User: The target is peptidylprolyl isomerase from Metakinetoplastina.

Target sequence: MSRNDCVMMDKIIEGDGKTIPRQGSIVTLDYVGYLPDGRKFDSTIERGKPFVFRVGCGEVIKGWDEGIVQMSKGERSRLTMPPSLAFGSTGFPGIIPPNTVIVFEVTLLDVV

Starting nanobody sequence: DVQLVESGGGLVQPGGSLRLSCAASGFIGLLRTVSWFRQAPGKEREFIGAISWSSGAPYYAVSEKGRFTISRDNSKNTLYLQMNSLRPEDTAVYYCAANLFLVSALSGGFADYWGQGTLVTVSS

Computed backbone of the complex, before any changes:
């Protein structure tokens, strides 16, 4: 079964089921990003601050814009995305290999 | 906080070369990337390329044709953009930008920190 244009979402902790981001919402979240071999490549914990952005507006990789609108406040979920929704065929030299599936664990802390 | 200051812009003839600098200061130890963007009048901001701040490894936009080179001075907190074979369509304000997180590093619409920009004019 192909997941080439889909973010696969696995809920870890339920959110409130009511406060759901829409396009243009400002969201605050914690996350850790993993390569397929389990190495971390990005983390709000290591940077000491949560990540804040406007969802659905191309400020981040496509898989985030598509996945985070499916979460509710308080939810922690694992988002698995194909390269087409993440860093693509180029990757990010020295950090993300070409054509790499990316996994995030995301906690949605706030929606405005 | 982080401050980014671009310099090296100016007037250059077609076919010429120019090297832009971006000096980074403040709490720069947590940066993931520092990037070059440009914006011509009336156009959307365009990603040129980025460098991993920790490794110095450069990454270029797919559309980049090899006329531009991004590098960092290992002894300084300075990013460079070497531009060769310049053409009138390269006329733009060139911006340095920095990100704390990789998920936003390639976006033309978001960076945690922006410089003020430096104008490059390629004209006879």
């Amino acid at each position: 079964m192909s997941r080439n244009d889909c973010v696969m979402m696995d809920k870890i902790i339920e959110g409130d089921g009511k406060t759901i981001p829409r396009q243009g919402s400002i969201v605050t979240l914690d996350y850790v990003g993993y390569l397929p071999d389990g190495r971390k490549f990005d983390s709000t914990i290591e940077r000491g601050k949560p990540f804040v952005f406007r969802v659905g507006c191309g400020e981040v990789i496509k898989g985030w814009d598509e996945g985070i609108v499916q979460m509710s406040k308080g939810e922690r979920s694992r988002l698995t995305m194909p390269p087409s929704l993440a860093f693509g065929s180029t990757g990010f030299p020295g950090i993300i290999p070409p054509n790499t599936v990316i996994v995030f664990e995301v906690t949605l802390l706030d929606v405005v | 906080d982080v401050q980014l200051v671009e310099s090296g812009g100016g007037l250059v003839q077609p076919g010429g070369s120019l090297r832009l600098s971006c000096a980074a200061s403040g709490f720069i130890g947590l940066l993931r990337t520092v990037s070059w963007f440009r914006q011509a009048p009336g156009k959307e901001r365009e990603f040129i390329g980025a460098i991993s701040w920790s490794s110095g490894a450069p990454y270029y936009a797919v559309s980049e044709k090899g006329r531009f080179t991004i590098s960092r001075d290992n002894s300084k907190n300075t990013l460079y953009l070497q531009m060769n074979s310049l053409r009138p369509e390269d006329t733009a304000v060139y911006y340095c930008a920095a990100n704390l997180f990789l998920v936003s590093a390639l976006s033309g619409g978001f960076a945690d920190y922006w410089g003020q920009g430096t104008l490059v004019t390629v004209s006879s």

Reply: All structures and binding effects discussed here are computed, not measured.

User: Numbering each chain sequentially, are the binder mutations Val103 to Tyr and Phe110 to His an upgrade over the starting reference?

Reply: No, they are a predicted downgrade. In the reference, CDR3's Val103 sits among target Tyr31, Phe51, Ile61, Trp64 and Phe104, while Phe110 meets target Phe51 and Glu59. Tyrosine may be too bulky for that pocket, but the variant cannot be placed reliably.

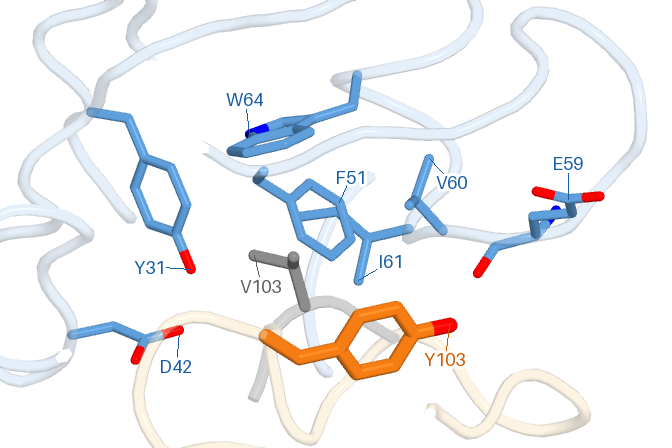
Val103 to Tyr, overlaid on the reference pose near target Tyr31 and Trp64, with the old side chain gray, the new orange and target residues blue. Each close-up shows one of several predicted models, with close polar atoms joined by dashes; a bond that most other predictions lack is treated as absent in the text.

User: Are Phe101 to Leu and Leu106 to Val likely to hurt the interaction?

Reply: Yes, they are predicted to hurt it. In CDR3, Leu101 keeps most of the ring's partners, trading target Lys49 for Asp42, and Val106 touches target Phe87 as well as Phe92. Nearby hydrogen bonds shift, but nothing clearly explains the decline.

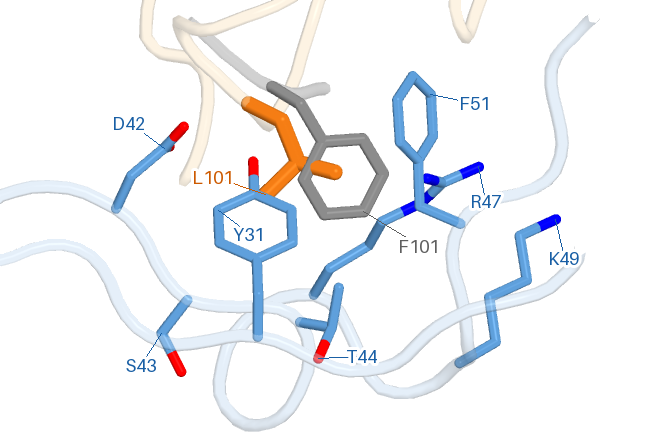
Phe101 to Leu beside target Tyr31, Asp42, Arg47 and Phe51.

User: Would you expect Ser52 to Gln and Leu102 to Lys to loosen the binder's hold?

Reply: Yes, the predicted hold loosens greatly. CDR2's Ser52 only grazes the target, but CDR3's Leu102 nestles among target Phe41, Phe87, Phe92, Ile95 and Ile96. Burying a charge there is plausibly costly, though the variant has no dependable pose and glutamine may contribute.

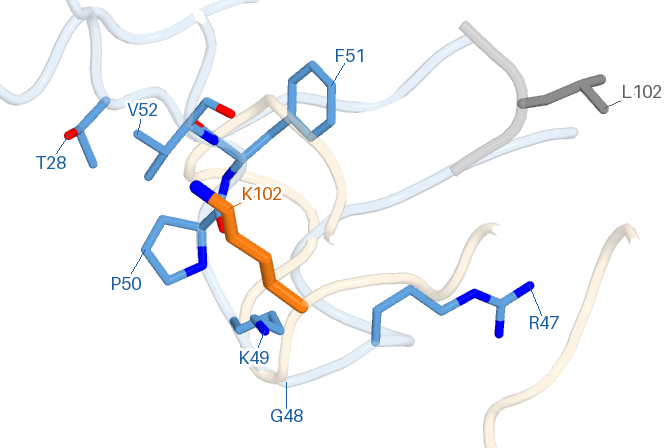
Leu102 to Lys, overlaid on the reference pose, with target Arg47, Lys49 and Phe51.

User: Following Leu30 to Lys and Val103 to Ile, how does the binder compare with the reference?

Reply: It is predicted to bind comparably. CDR1's position 30 stays peripheral. Ile103 keeps valine's pocket contacts and backbone hydrogen bond to target Ile61, and also reaches target Val60, suggesting room for one more carbon. The reference stays.

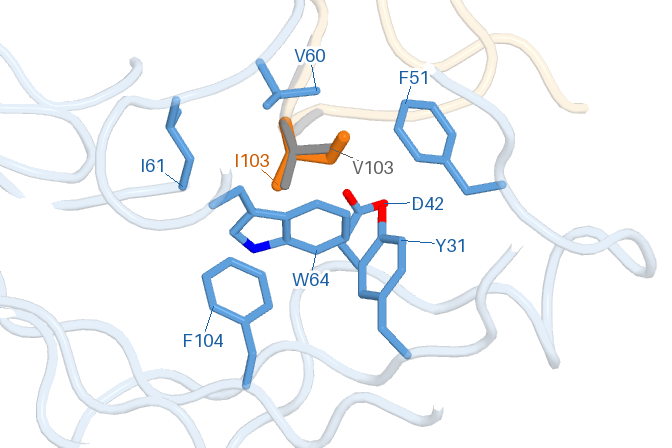
Val103 to Ile among target Val60, Ile61, Trp64 and Phe104.

User: Judge the variant with Tyr59 to Ala and Phe110 to Ile: does binding drop?

Reply: No, predicted binding holds steady. CDR2's Ala59 keeps target Pro93 but loses Thr90, and Ile110 keeps target Glu59 but loses Phe51. Neither ring seems essential, although new contacts elsewhere may compensate.

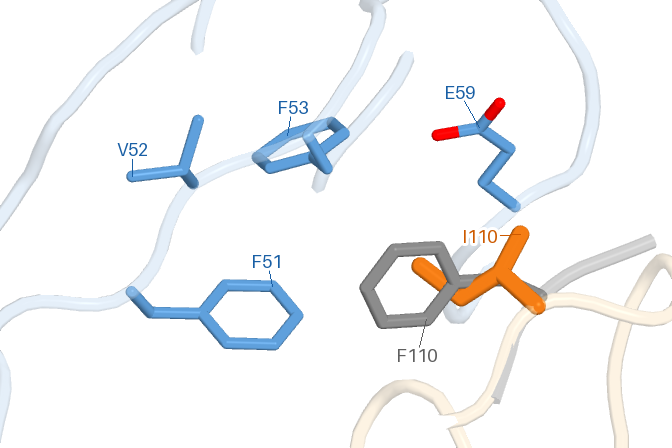
Phe110 to Ile near target Phe51 and Glu59.

User: What's the verdict on Leu100 to Gly and Ala105 to Thr?

Reply: Unfavourable, with much weaker predicted binding. In the reference CDR3, Leu100 lies against target Lys49 and its backbone bonds to target Arg47, while Ala105 just brushes target Phe92. Without a trustworthy pose for the variant, the cause remains unresolved.

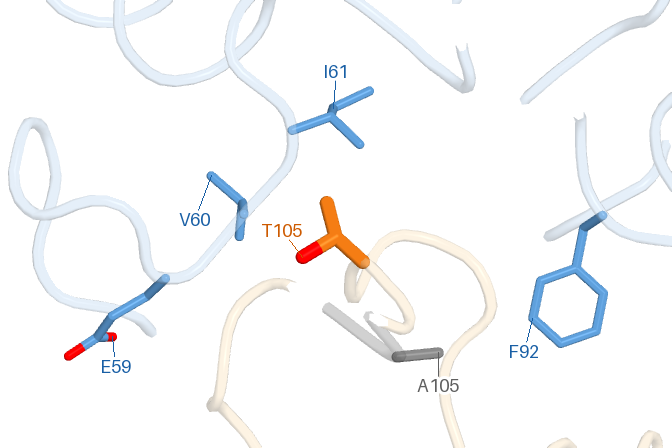
Ala105 to Thr, overlaid on the reference pose near target Ile61 and Phe92.

User: Are Ser52 to Ala and Ser104 to Gly an upgrade?

Reply: No, they are a predicted sideways move. Ala52 settles against target Ile95, which serine only skims. CDR3's position 104 remains marginal, and binder Ser107 loses its hydrogen bond to target Gly58. Small effects may be cancelling.

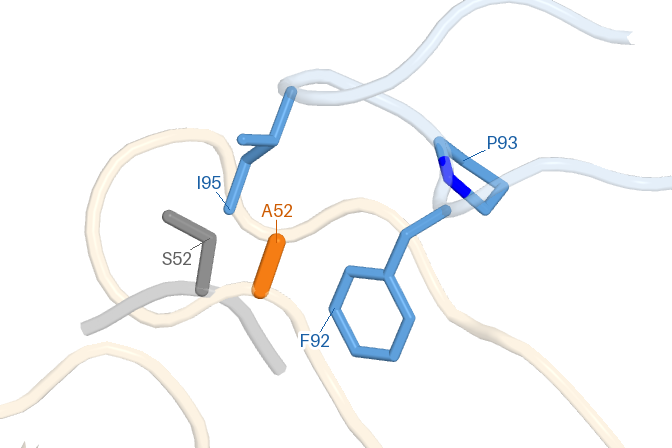
Ser52 to Ala beside target Phe92, Pro93 and Ile95.

User: Are Phe101 to Leu and Leu102 to Gln likely to hurt the interaction?

Reply: Yes, the prediction is that they hurt it badly. No reliable pose emerges. Leu101 also appears in the milder setback of round two, so suspicion falls on Gln102, whose polar amide would poorly replace leucine against target Phe41, Phe87 and Ile95.

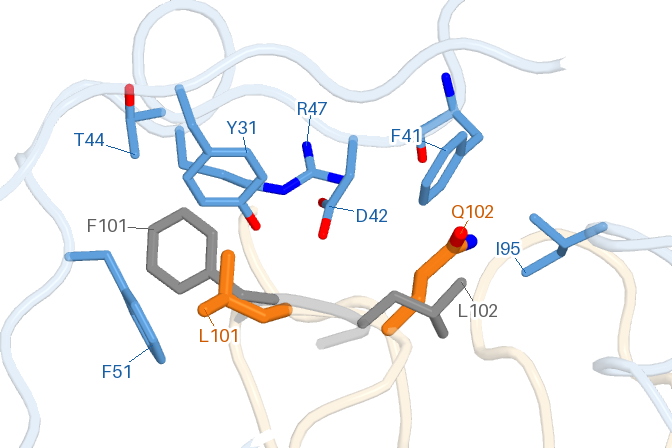
Leu102 to Gln and Phe101 to Leu, overlaid on the reference pose near target Tyr31, Phe41 and Ile95.

User: Would you expect Thr33 to Met and Leu100 to Trp to loosen the hold?

Reply: No, the modelled hold is essentially unchanged. CDR1's Met33 meets target Phe92 as threonine does. Trp100 adds packing and a hydrogen bond with target Arg47, perhaps offset by losses elsewhere, including binder Leu102's bond to target Asp42. The starting design remains the reference.

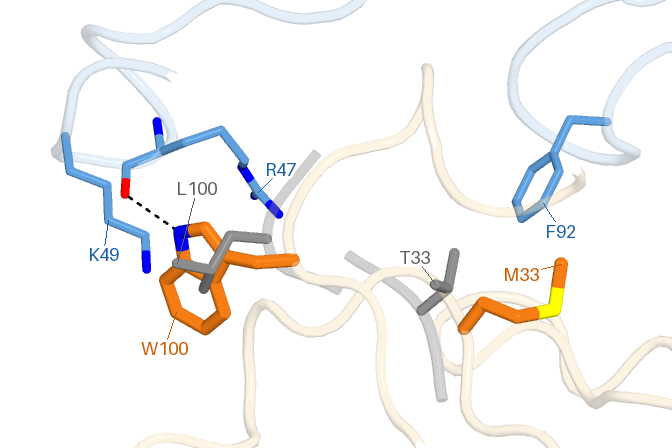
Leu100 to Trp and Thr33 to Met with target Arg47, Lys49 and Phe92.

User: Following Gly109 to Arg and Phe110 to Leu, how does the binder compare?

Reply: It is predicted to bind better, and becomes the reference. Where CDR3's Gly109 has no lasting contact, arginine hydrogen-bonds to the backbone of target Cys57 and lies along Gly58 and Glu59. Leu110 retains target Phe51 and Glu59. Arginine's reach may help, but this round cannot separate the two mutations.

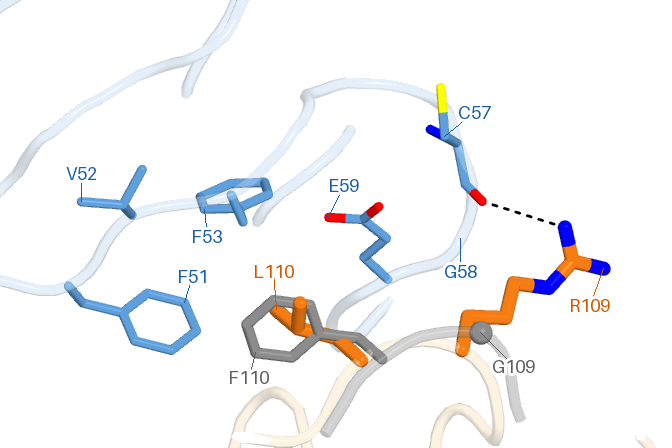
Phe110 to Leu and Gly109 to Arg near target Phe51, Cys57 and Glu59.

User: Judge Thr33 to Val with Ser52 to Ala: does binding drop?

Reply: No, predicted binding climbs, and both mutations join the reference. Val33 stays against target Phe92, while Ala52 turns glancing contacts with target Phe92 and Ile95 into packing. Each mutation removes a hydroxyl, which probably suits this nonpolar loop.

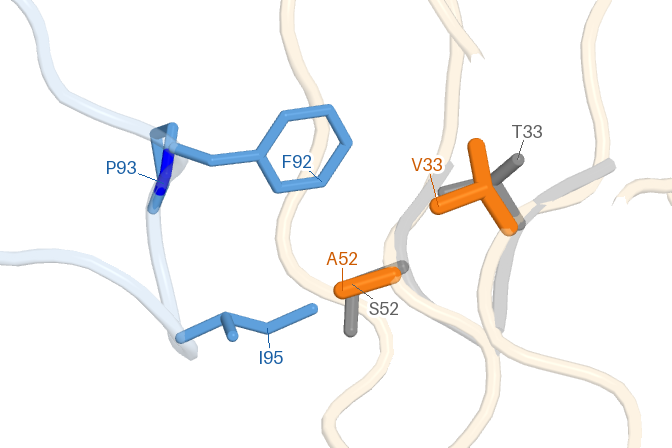
Ser52 to Ala and Thr33 to Val beside target Phe92 and Ile95.

User: What's the verdict on Arg32 to Leu and Val103 to Gln?

Reply: Unfavourable, with far weaker computed binding. CDR1's Arg32 forms a salt bridge with target Asp42 and a hydrogen bond to the backbone of target Phe41; leucine makes neither. Gln103 bonds to target Tyr31 but loses Phe104 and brings an amide into a hydrophobic pocket. Both changes could be costly.

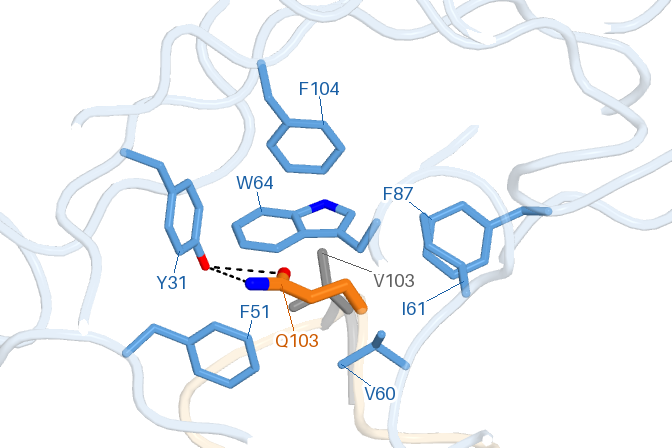
Val103 to Gln among target Tyr31, Trp64 and Phe104.

User: Are Arg32 to Leu and Arg109 to Gly an upgrade?

Reply: No, they are a predicted downgrade. Leu32 touches target Ile95 but again forfeits arginine's polar bonds, while Gly109 lets go of target Gly58 and Glu59. The smaller decline here hints that Gln103 adds to the previous round's damage.

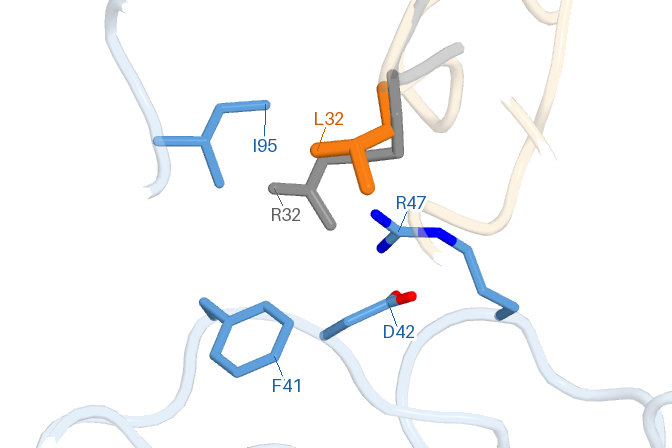
Arg32 to Leu near target Phe41, Asp42 and Ile95.

User: Are Ser104 to Lys and Leu110 to Arg likely to hurt the interaction?

Reply: Yes, they are expected to hurt it severely. Lys104 rests on target Phe51, as serine does in the current reference. Arg110 keeps target Glu59 but loses leucine's contacts with Phe51 and Phe53. Two added positive charges probably suit this aromatic surface poorly.

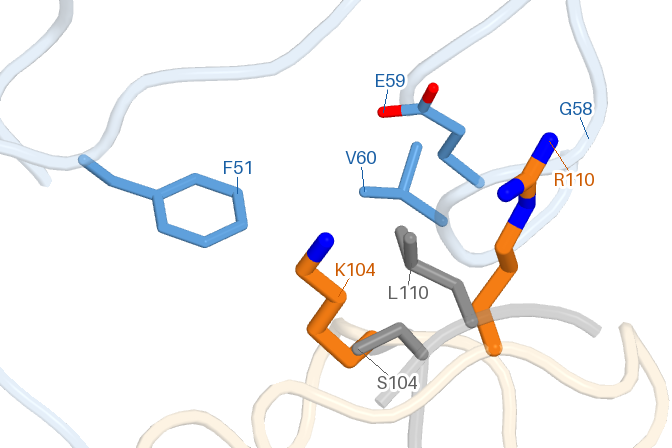
Leu110 to Arg and Ser104 to Lys near target Phe51 and Glu59, with the old binder overlaid on the new pose.

User: Would you expect Ala57 to Thr and Leu106 to Pro to loosen the hold?

Reply: Yes, the predicted hold loosens. CDR2's position 57 touches target Pro93 either way, while Pro106 exchanges target Phe92 for Phe87. Proline's rigid backbone may also strain CDR3, though its effect is not isolated.

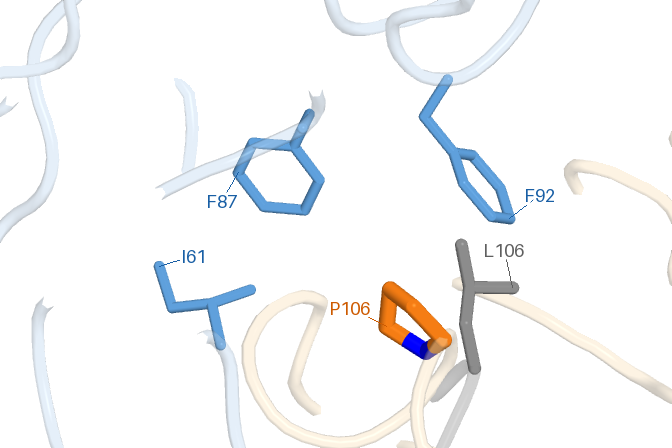
Leu106 to Pro beside target Phe87 and Phe92.

User: Following Leu30 to Trp and Arg32 to Phe, how does the binder compare?

Reply: It is predicted to bind worse than the reference. Trp30 gains packing and a backbone hydrogen bond with target Arg47. Phe32 lies against target Asp42 and Ile95, but that packing apparently cannot replace arginine's salt bridge and hydrogen bond.

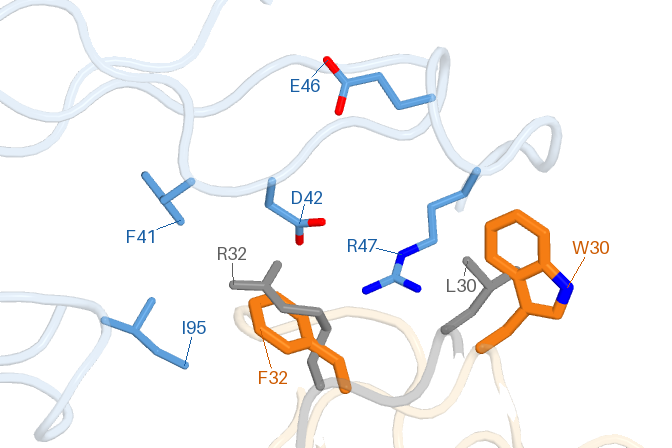
Arg32 to Phe and Leu30 to Trp near target Asp42, Arg47 and Ile95.

User: Judge Tyr59 to Gly with Leu110 to Ile: does binding drop?

Reply: No, computed binding holds steady, and the reference stays. Gly59 gives up target Thr90 and Pro93, and Ile110 gives up target Phe51 and Phe53. Binder Tyr60 picks up target Phe92 and Pro93, which may compensate.

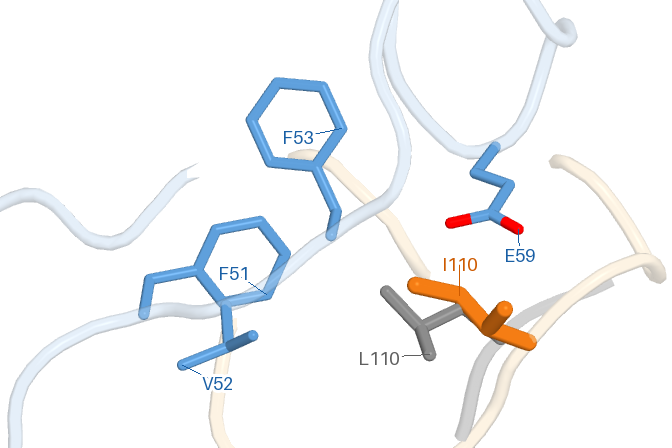
Leu110 to Ile near target Phe51, Phe53 and Glu59.

User: What's the verdict on Leu100 to Gly and Phe101 to Gly?

Reply: Favourable: predicted binding improves, and both mutations are kept. Gly100 retains the backbone bond to target Arg47, but side-chain packing against target Tyr31, Thr44, Arg47, Lys49 and Phe51 disappears. Elsewhere, binder Arg32, Tyr59 and Ser107 gain contacts with target Ile95, Phe92 and Gly58, respectively. A more flexible CDR3 may seat better, though the contacts alone do not explain the gain.

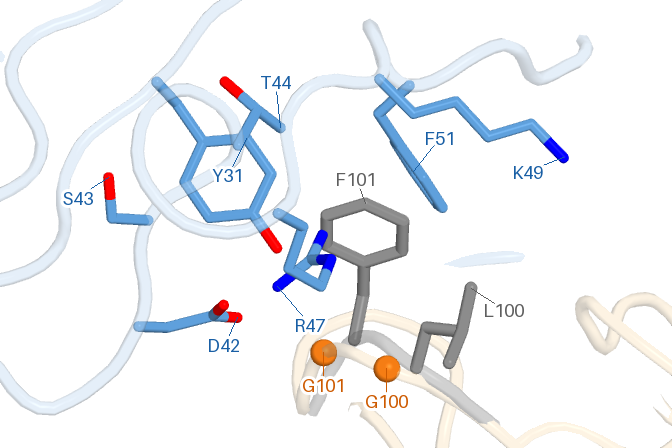
Phe101 to Gly and Leu100 to Gly beside target Tyr31, Arg47, Lys49 and Phe51.

User: Which design is best overall?

Reply: The best carries Thr33 to Val, Ser52 to Ala, Leu100 to Gly, Phe101 to Gly, Gly109 to Arg and Phe110 to Leu. It is predicted to bind far better than the start, with a confidently modelled interface.

Its sequence: DVQLVESGGGLVQPGGSLRLSCAASGFIGLLRVVSWFRQAPGKEREFIGAIAWSSGAPYYAVSEKGRFTISRDNSKNTLYLQMNSLRPEDTAVYYCAANGGLVSALSGRLADYWGQGTLVTVSS

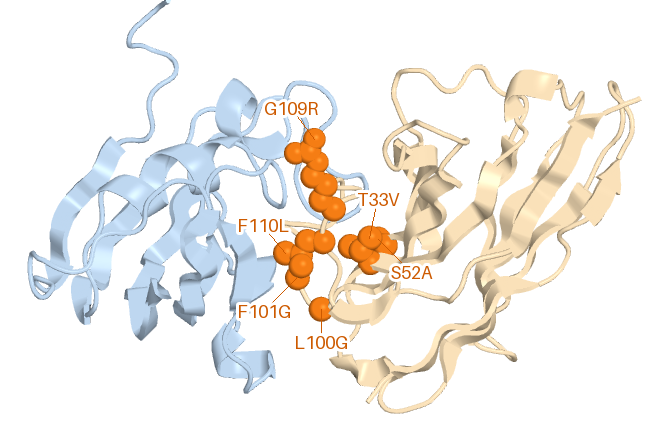
The whole final complex, with the target pale blue, the binder pale orange and side chains that differ from the start as orange spheres.

User: What does this target want from a binder?

Reply: The predictions favour two aliphatic anchors in CDR3: leucine at 102 among target Phe41, Phe87, Phe92, Ile95 and Ile96, and valine or isoleucine at 103 beside target Trp64 and Phe104. Their backbones hydrogen-bond to target Asp42 and Ile61, respectively.

Around them, the predictions favour binder Arg32 pairing with target Asp42, small nonpolar residues at binder 33 and 52 facing target Phe92 and Ile95, and binder Arg109 with Leu110 along target Cys57, Glu59 and Phe51. Glycines at binder 100 and 101 are favoured together, although Gly100 with Thr105 fares badly in the starting design. Binder position 59 tolerates smaller side chains.

The designs to avoid put polar or charged residues at binder 102, glutamine or tyrosine at 103, hydrophobic residues at 32, positive charges at both 104 and 110, or possibly proline at 106. Because every round pairs two mutations, each single-position preference remains an inference.